Designing a nanobody against a putative anti-sigma-factor antagonist

A glycine set within a helix was the most distinctive residue of this site on the putative anti-sigma-factor antagonist from Magnetofaba australis. Lacking a side chain, it left open space beside a leucine and a methionine on the same helical face.

Target sequence: MMSDSSIDIKISGRNVAITPRGKLSINNGFDETRPVLNQFRDEKAESIEVDLTHCTHIDSSGLGLLLMLQEACANKVRLLHPQPGVASVLKTALMERIMEVVA

Starting nanobody: QVQLQESGGGLVQPGGSLRLSCAASGSIFSINIMGWYRQTPGNQRELVATITIFGVARYADSLKGRFTISRENAENTVYLQMNSLKPEDTAIYYCKYTQFRRGSPPEVYWGQGTQVTVSS

Here is the predicted structure of the unmutated complex.
């Protein structure tokens, strides 16, 4: 099923802002995030913020993508404003122990 | 506290295949990434492939689909299937294990390395 999901990425120096809309999964975010992962593979990003305000769903592949982003970042990735359903998934998957979840 | 056991390296002719494996044991935490890096003399280790506990894999762009990473989570074991091997793939291949614990920096462990030599 085709979805209305999208992802916006802005890179400013070593700071990355990622804004997914709709479902976050490997099918809906991997191609867009690959340049970030490649650019910061060796010299890590200083900050990566993922604005989850408009993210309605996240599956296990999306959690894997977030974990890859954390590996590319020298500091904790910040996950901003998750909706209640997504926040529950993040908590169940223990992402709050690895990343900063900001309500 | 985490021990990594690599195996599967060796000598192979160009065009051949090898399968590397790496088993992690000890104080294993459930959120982790496993992967393979390789190193030639005088150079820094370079990424080959990684795979998260959630099954999401990433490869160095230069490998062009010749290598496949997979993992068996119940055994905390990662595999690297290397096909169509070329002399330029000759290197020491290192298993990397990164686990994530609350309130701590990521814990990174490296294996001892296994030699892969591609030569006629």
């Amino acid at each position: 099923m085709m979805s209305d999901s999208s992802i916006d990425i802005k890179i400013s120096g070593r700071n990355v802002a990622i804004t997914p809309r709709g479902k976050l999964s490997i099918n809906n975010g991997f191609d867009e995030t690959r340049p970030v992962l490649n650019q910061f593979r060796d010299e890590k990003a200083e900050s990566i913020e993922v604005d989850l305000t408009h993210c309605t769903h996240i599956d296990s592949s999306g959690l894997g993508l977030l974990l890859m982003l954390q590996e590319a970042c020298a500091n904790k990735v910040r996950l901003l404003h998750p909706q209640p359903g997504v926040a529950s998934v993040l908590k169940t998957a223990l992402m709050e122990r690895i990343m900063e979840v900001v309500a | 506290q985490v021990q990594l056991q690599e195996s599967g390296g060796g000598l192979v002719q160009p065009g051949g295949s090898l399968r590397l494996s790496c088993a992690a044991s000890g104080s294993i935490f459930s959120i982790n990434i496993m992967g393979w890096y390789r190193q030639t003399p005088g150079n820094q280790r370079e990424l080959v492939a990684t795979i998260t506990i959630f099954g999401v894999a990433r490869y160095a762009d230069s490998l062009k689909g010749r290598f496949t990473i997979s993992r068996e989570n119940a055994e905390n074991t990662v595999y690297l299937q290397m096909n169509s091997l070329k002399p330029e793939d000759t290197a020491i291949y290192y298993c990397k294990y990164t686990q994530f614990r609350r309130g701590s920096p990521p814990e990174v462990y490296w294996g001892q390395g296994t030699q892969v030599t591609v030569s006629s």

Numbering ran sequentially along each chain and followed no antibody scheme. At the start, the binder's CDR2 covered the glycine, target G64, and nearby M68, while all three CDRs met target L67. Every structure and effect described here was computed, and none was confirmed by experiment.

1. The substitution F100Y, in the binder's CDR3, was predicted to be damaging. F100 had rested against target L67, Q70 and I98, whereas the mutant could not be placed reliably on the target. Tyrosine adds only a hydroxyl, which may have been unwelcome on this largely nonpolar patch. The starting design remained the running best.

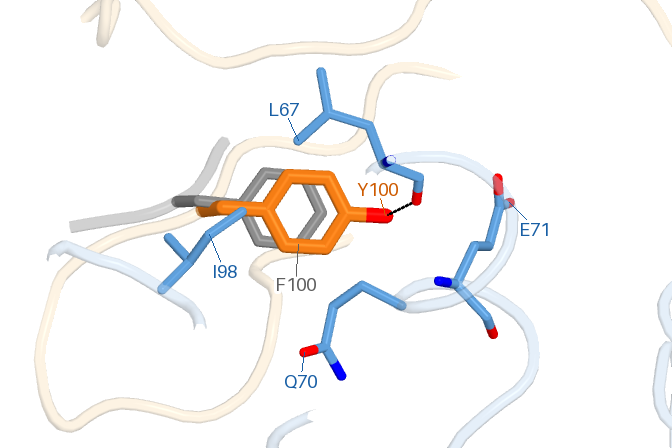
F100Y near target L67, Q70, E71 and I98, with the old side chain gray, the new one orange and target residues blue. Here and below, any dashes link polar atoms that lie close in one sampled model; the discussion ignores those that don't recur across predictions.

2. Predicted affinity rose with V56F in CDR2, and this mutant became the running best. Valine had touched target S61, G64 and M68. Phenylalanine kept those contacts and reached I26, F30 and L65 as well, while binder I33 gained contact with target M68. The ring probably filled a hydrophobic recess beside the glycine that valine was too short to occupy.

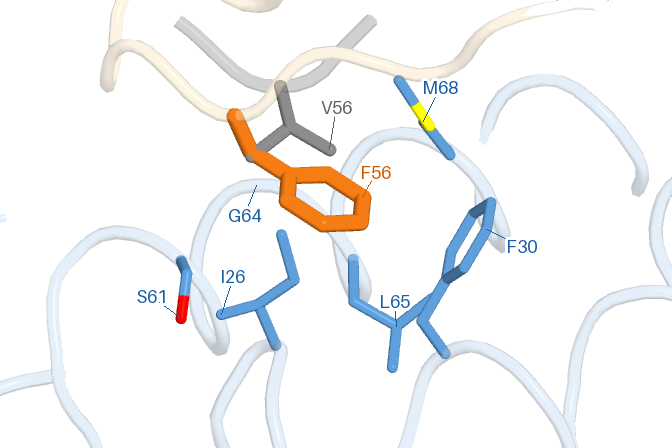
V56F among target I26, F30, S61, G64, L65 and M68.

3. I31F, in CDR1, brought a predicted gain and was carried forward. Isoleucine had leaned on target L67, but the ring lay against L94, M95 and I98 instead. Covering this hydrophobic cluster apparently outweighed both that exchange and a lost contact between binder F54 and target A93.

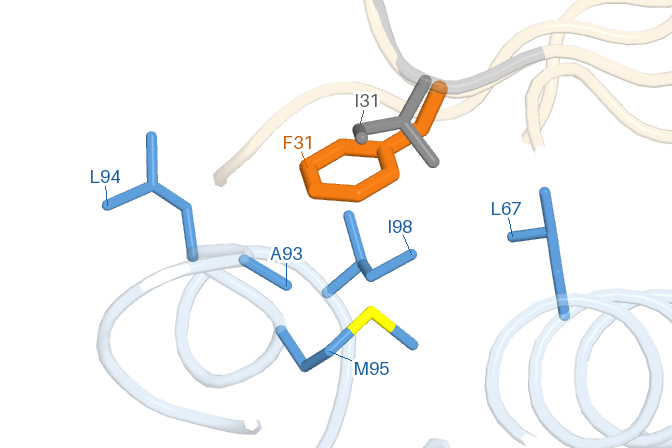
I31F beside target L67, A93, L94, M95 and I98.

4. T52D, in CDR2, caused a large predicted loss and was discarded. Threonine had sat against target G64, L67 and M68 at the heart of the site, and no dependable binding arrangement emerged with aspartate. A carboxylate there would probably have had to shed its water with no positive partner to compensate.

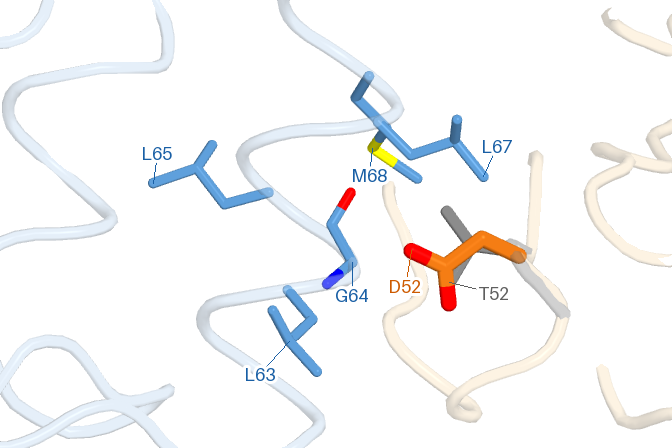
T52D laid onto the earlier design's pose, near target G64, L67 and M68.

5. With F56E, predicted affinity fell sharply, so the running best kept F56. The ring had nestled among target I26, F30, L65 and M68, while the mutant's position on the target was uncertain. Glutamate likely failed here because it both removed nonpolar surface and brought charge into an oily recess.

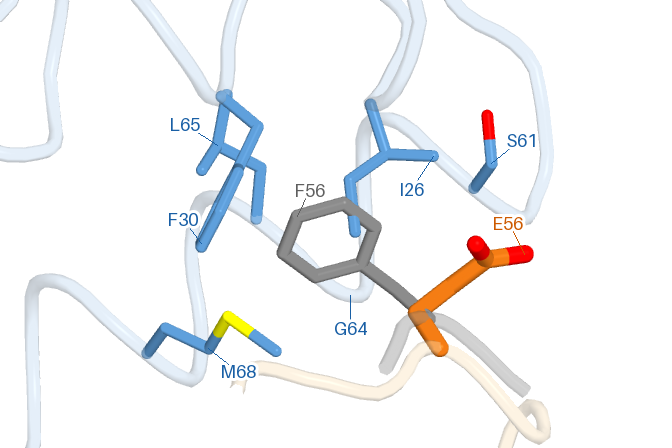
F56E with target I26, F30, L65 and M68.

6. R58F, in CDR2, was predicted to be highly advantageous and joined the running best. Arginine had touched target L37 and M68 and formed a hydrogen bond with N38. Phenylalanine gave up that bond, kept the other contacts and added R34. Binder L47 also gained contact with target R41, and the backbone of binder Y59 made a hydrogen bond with target R34. A neutral ring plausibly suited this arginine-bearing helix better than another positive charge did.

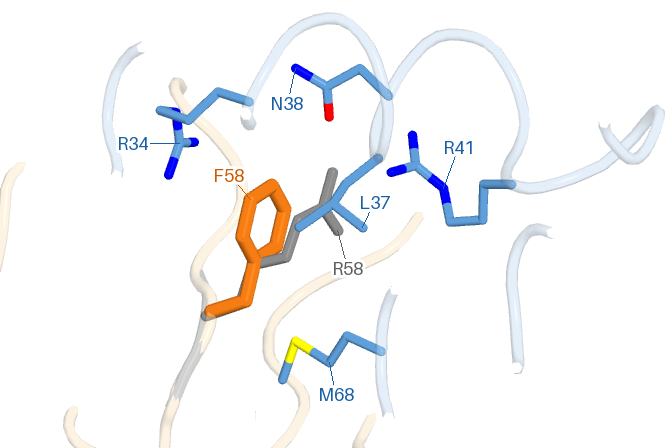
R58F alongside target R34, L37, N38, R41 and M68.

7. A large predicted loss followed I33R in CDR1, and the substitution was dropped. Isoleucine had contacted target L67, M68 and E71, but the mutant yielded no trustworthy model of the complex. Although target E71 offered an opposite charge, arginine was perhaps too long and polar for the space beside L67 and M68.

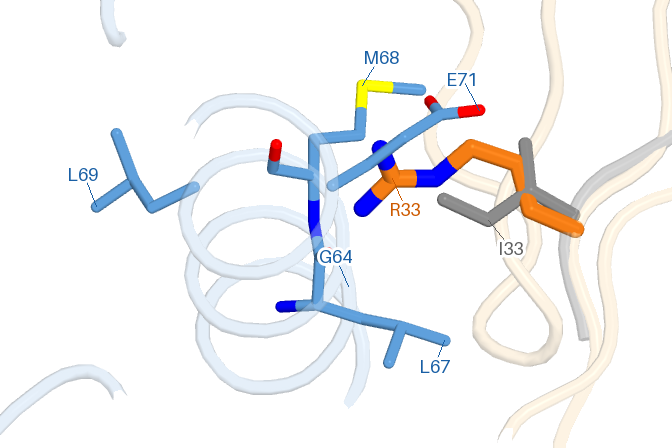
I33R laid onto the earlier design's pose, near target L67, M68 and E71.

8. F56W was predicted to be severely damaging and was not kept. Tryptophan met the same target residues as phenylalanine, including I26, F30 and L65, yet binder F54 lost touch with target S60 and M95. The larger ring may have overfilled the recess and displaced its neighbour in the loop.

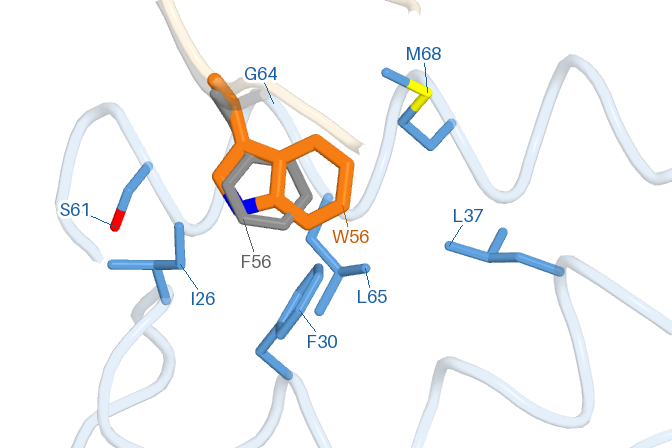
F56W among target I26, F30, L37, L65 and M68.

9. Predicted affinity fell with the reversion F56V, leaving the running best unchanged. Valine no longer reached target I26, F30 or L65. Binder F58 picked up target F30, but binder I33 and T98 lost target M68 and E71, respectively. Together with the tryptophan result, this suggested a recess of limited size that phenylalanine matched well.

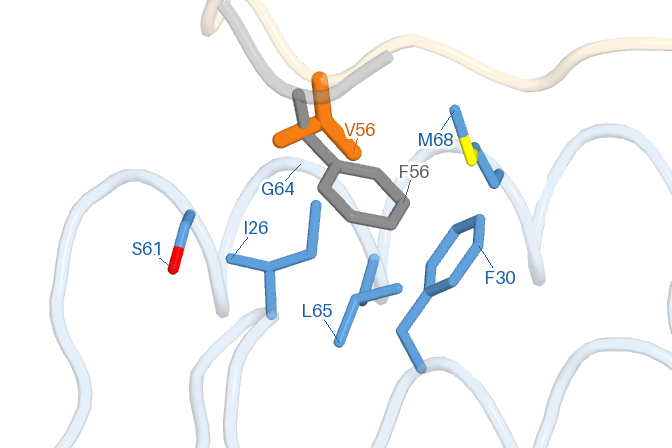
F56V with target I26, F30, S61, G64, L65 and M68.

10. F31V gave a predicted loss, so F31 stayed. Valine retained target L94 and I98 but traded M95 for L67, and binder F54 regained target A93. Like isoleucine before it, this branched side chain seemed to cover the cluster around target M95 less fully than a ring.

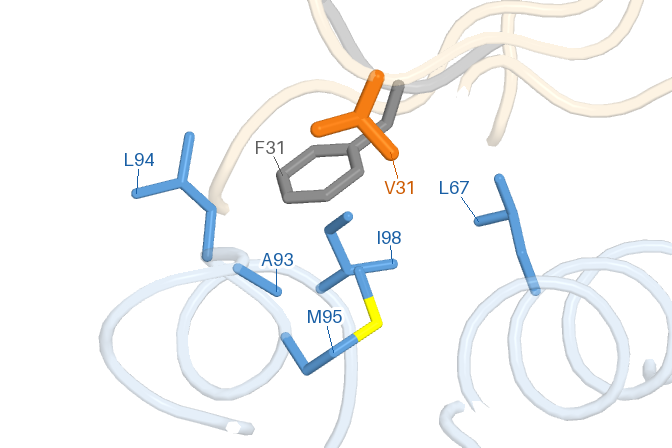
F31V beside target L67, A93, L94, M95 and I98.

11. T50N, in CDR2, was predicted to be tolerated, with essentially no change, and the running best kept threonine. T50 had only grazed target M68, and asparagine brushed M68 and E71 just as lightly, while binder F54 lost target S60. The position probably lay too far from the target for this exchange to matter.

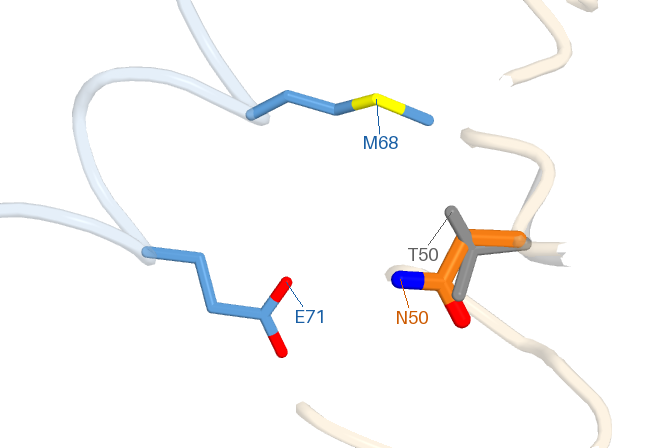
T50N near target M68 and E71.

12. F100L sent predicted affinity steeply down and was set aside. Leucine touched target L67, Q70, E71 and I98, just as phenylalanine did in the running best, but its surroundings shifted. Among other changes, binder F31 exchanged target M95 for L67 and R97, and binder F54 lost target S60. The contacts alone did not explain so large a loss, though the flat ring may have helped seat the neighbouring loops.

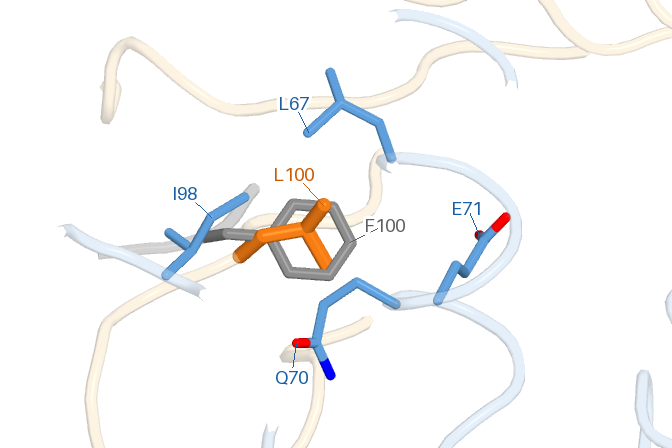
F100L against target L67, Q70, E71 and I98.

13. R102W, in CDR3, was predicted to be damaging, and arginine was retained. Binder R102 had lain against target R97 despite their like charges. Tryptophan removed that pairing and touched target L94 and I98 as well as R97. These changes looked favourable, so the contacts left the result unexplained.

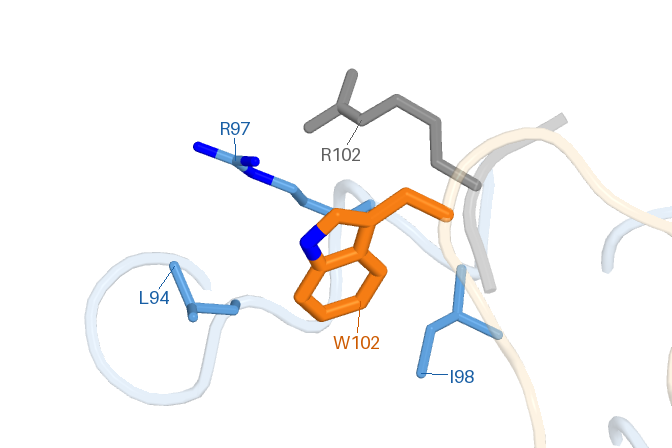
R102W beside target L94, R97 and I98.

14. For F100H the predicted loss was large, and F100 again stayed. Where phenylalanine had covered target L67, Q70, E71 and I98, the histidine mutant had no reliable placement. Taken with tyrosine and leucine, this implied that the position needed a side chain both aromatic and nonpolar.

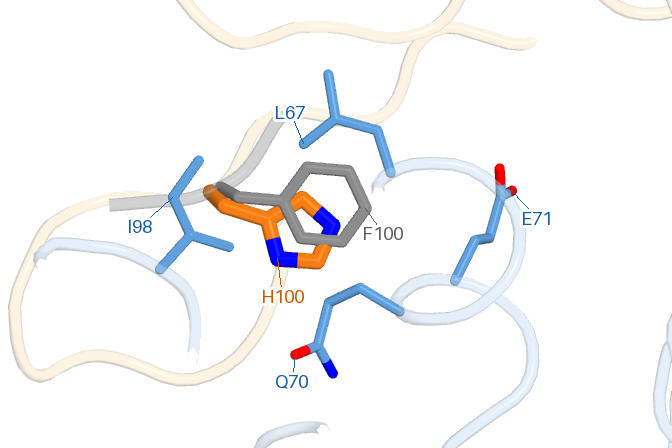
F100H with target L67, Q70, E71 and I98.

15. Predicted affinity fell heavily with I33Y, which was not carried forward. Isoleucine had fitted against target L67, M68 and E71, but how the mutant would sit was unclear. Since tyrosine and arginine both fared badly, the space probably had little room for a longer side chain with a polar tip.

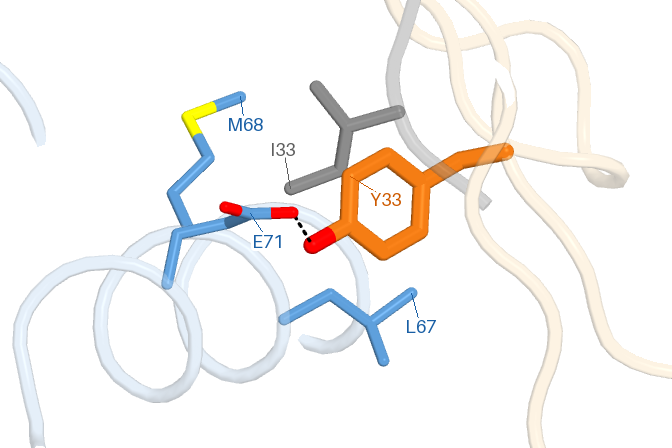
I33Y near target L67, M68 and E71.

16. F58Y produced a predicted loss, and the running best stood. Tyrosine kept the contacts with target R34, L37 and M68, added F30 and formed a hydrogen bond with N38, while binder F54 lost target S60. Arginine had also bonded to target N38, so that bond perhaps did not repay the cost of accommodating a polar group here.

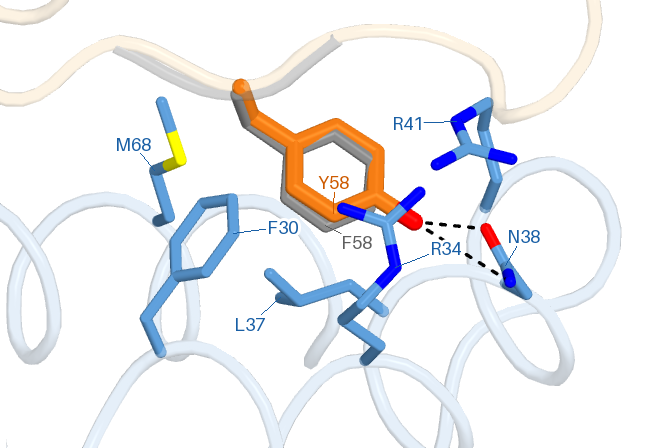
F58Y alongside target F30, R34, L37, N38 and M68.

The best design overall was the mutant from trial 6, carrying I31F/V56F/R58F. It showed a large predicted gain over the start, and its interface was modelled with confidence.

Final sequence: QVQLQESGGGLVQPGGSLRLSCAASGSIFSFNIMGWYRQTPGNQRELVATITIFGFAFYADSLKGRFTISRENAENTVYLQMNSLKPEDTAIYYCKYTQFRRGSPPEVYWGQGTQVTVSS

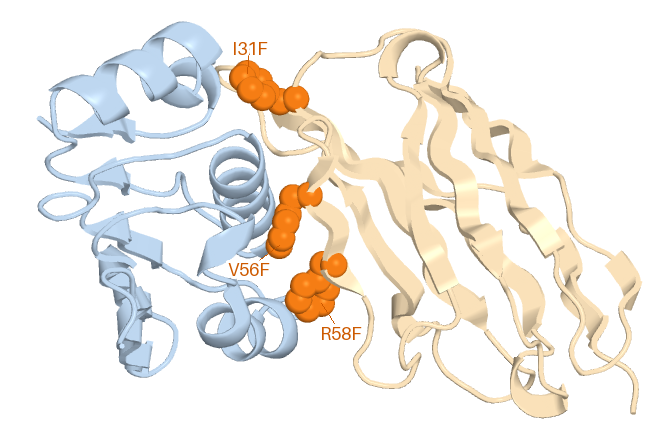
The whole final complex, with the target pale blue, the binder pale orange and the side chains of I31F/V56F/R58F as orange spheres.

The predictions favored a binder that surrounded target G64, L67 and M68 with closely fitting, mostly nonpolar side chains. Phenylalanine was the best residue tried at binder position 56 for the recess by target I26, F30 and L65, and at position 58 for target R34, L37 and M68. It also led at position 31, against target L94, M95 and I98, and at position 100, against target L67, Q70, E71 and I98. Compact, uncharged binder I33 and T52 suited the centre. Binder F54 and the salt bridges from binder D61 to target R34 and binder K96 to target E71 also featured in the final model, but were never varied.

The predictions disfavored charge at binder positions 33, 52, 56 and 58, extra bulk at 33 and 102, and small branched residues at 31. They also argued against a ring larger than phenylalanine at 56, a ring hydroxyl at 58 or 100, and leucine or histidine at 100. Close fit appeared to matter more on this target than an added contact or hydrogen bond.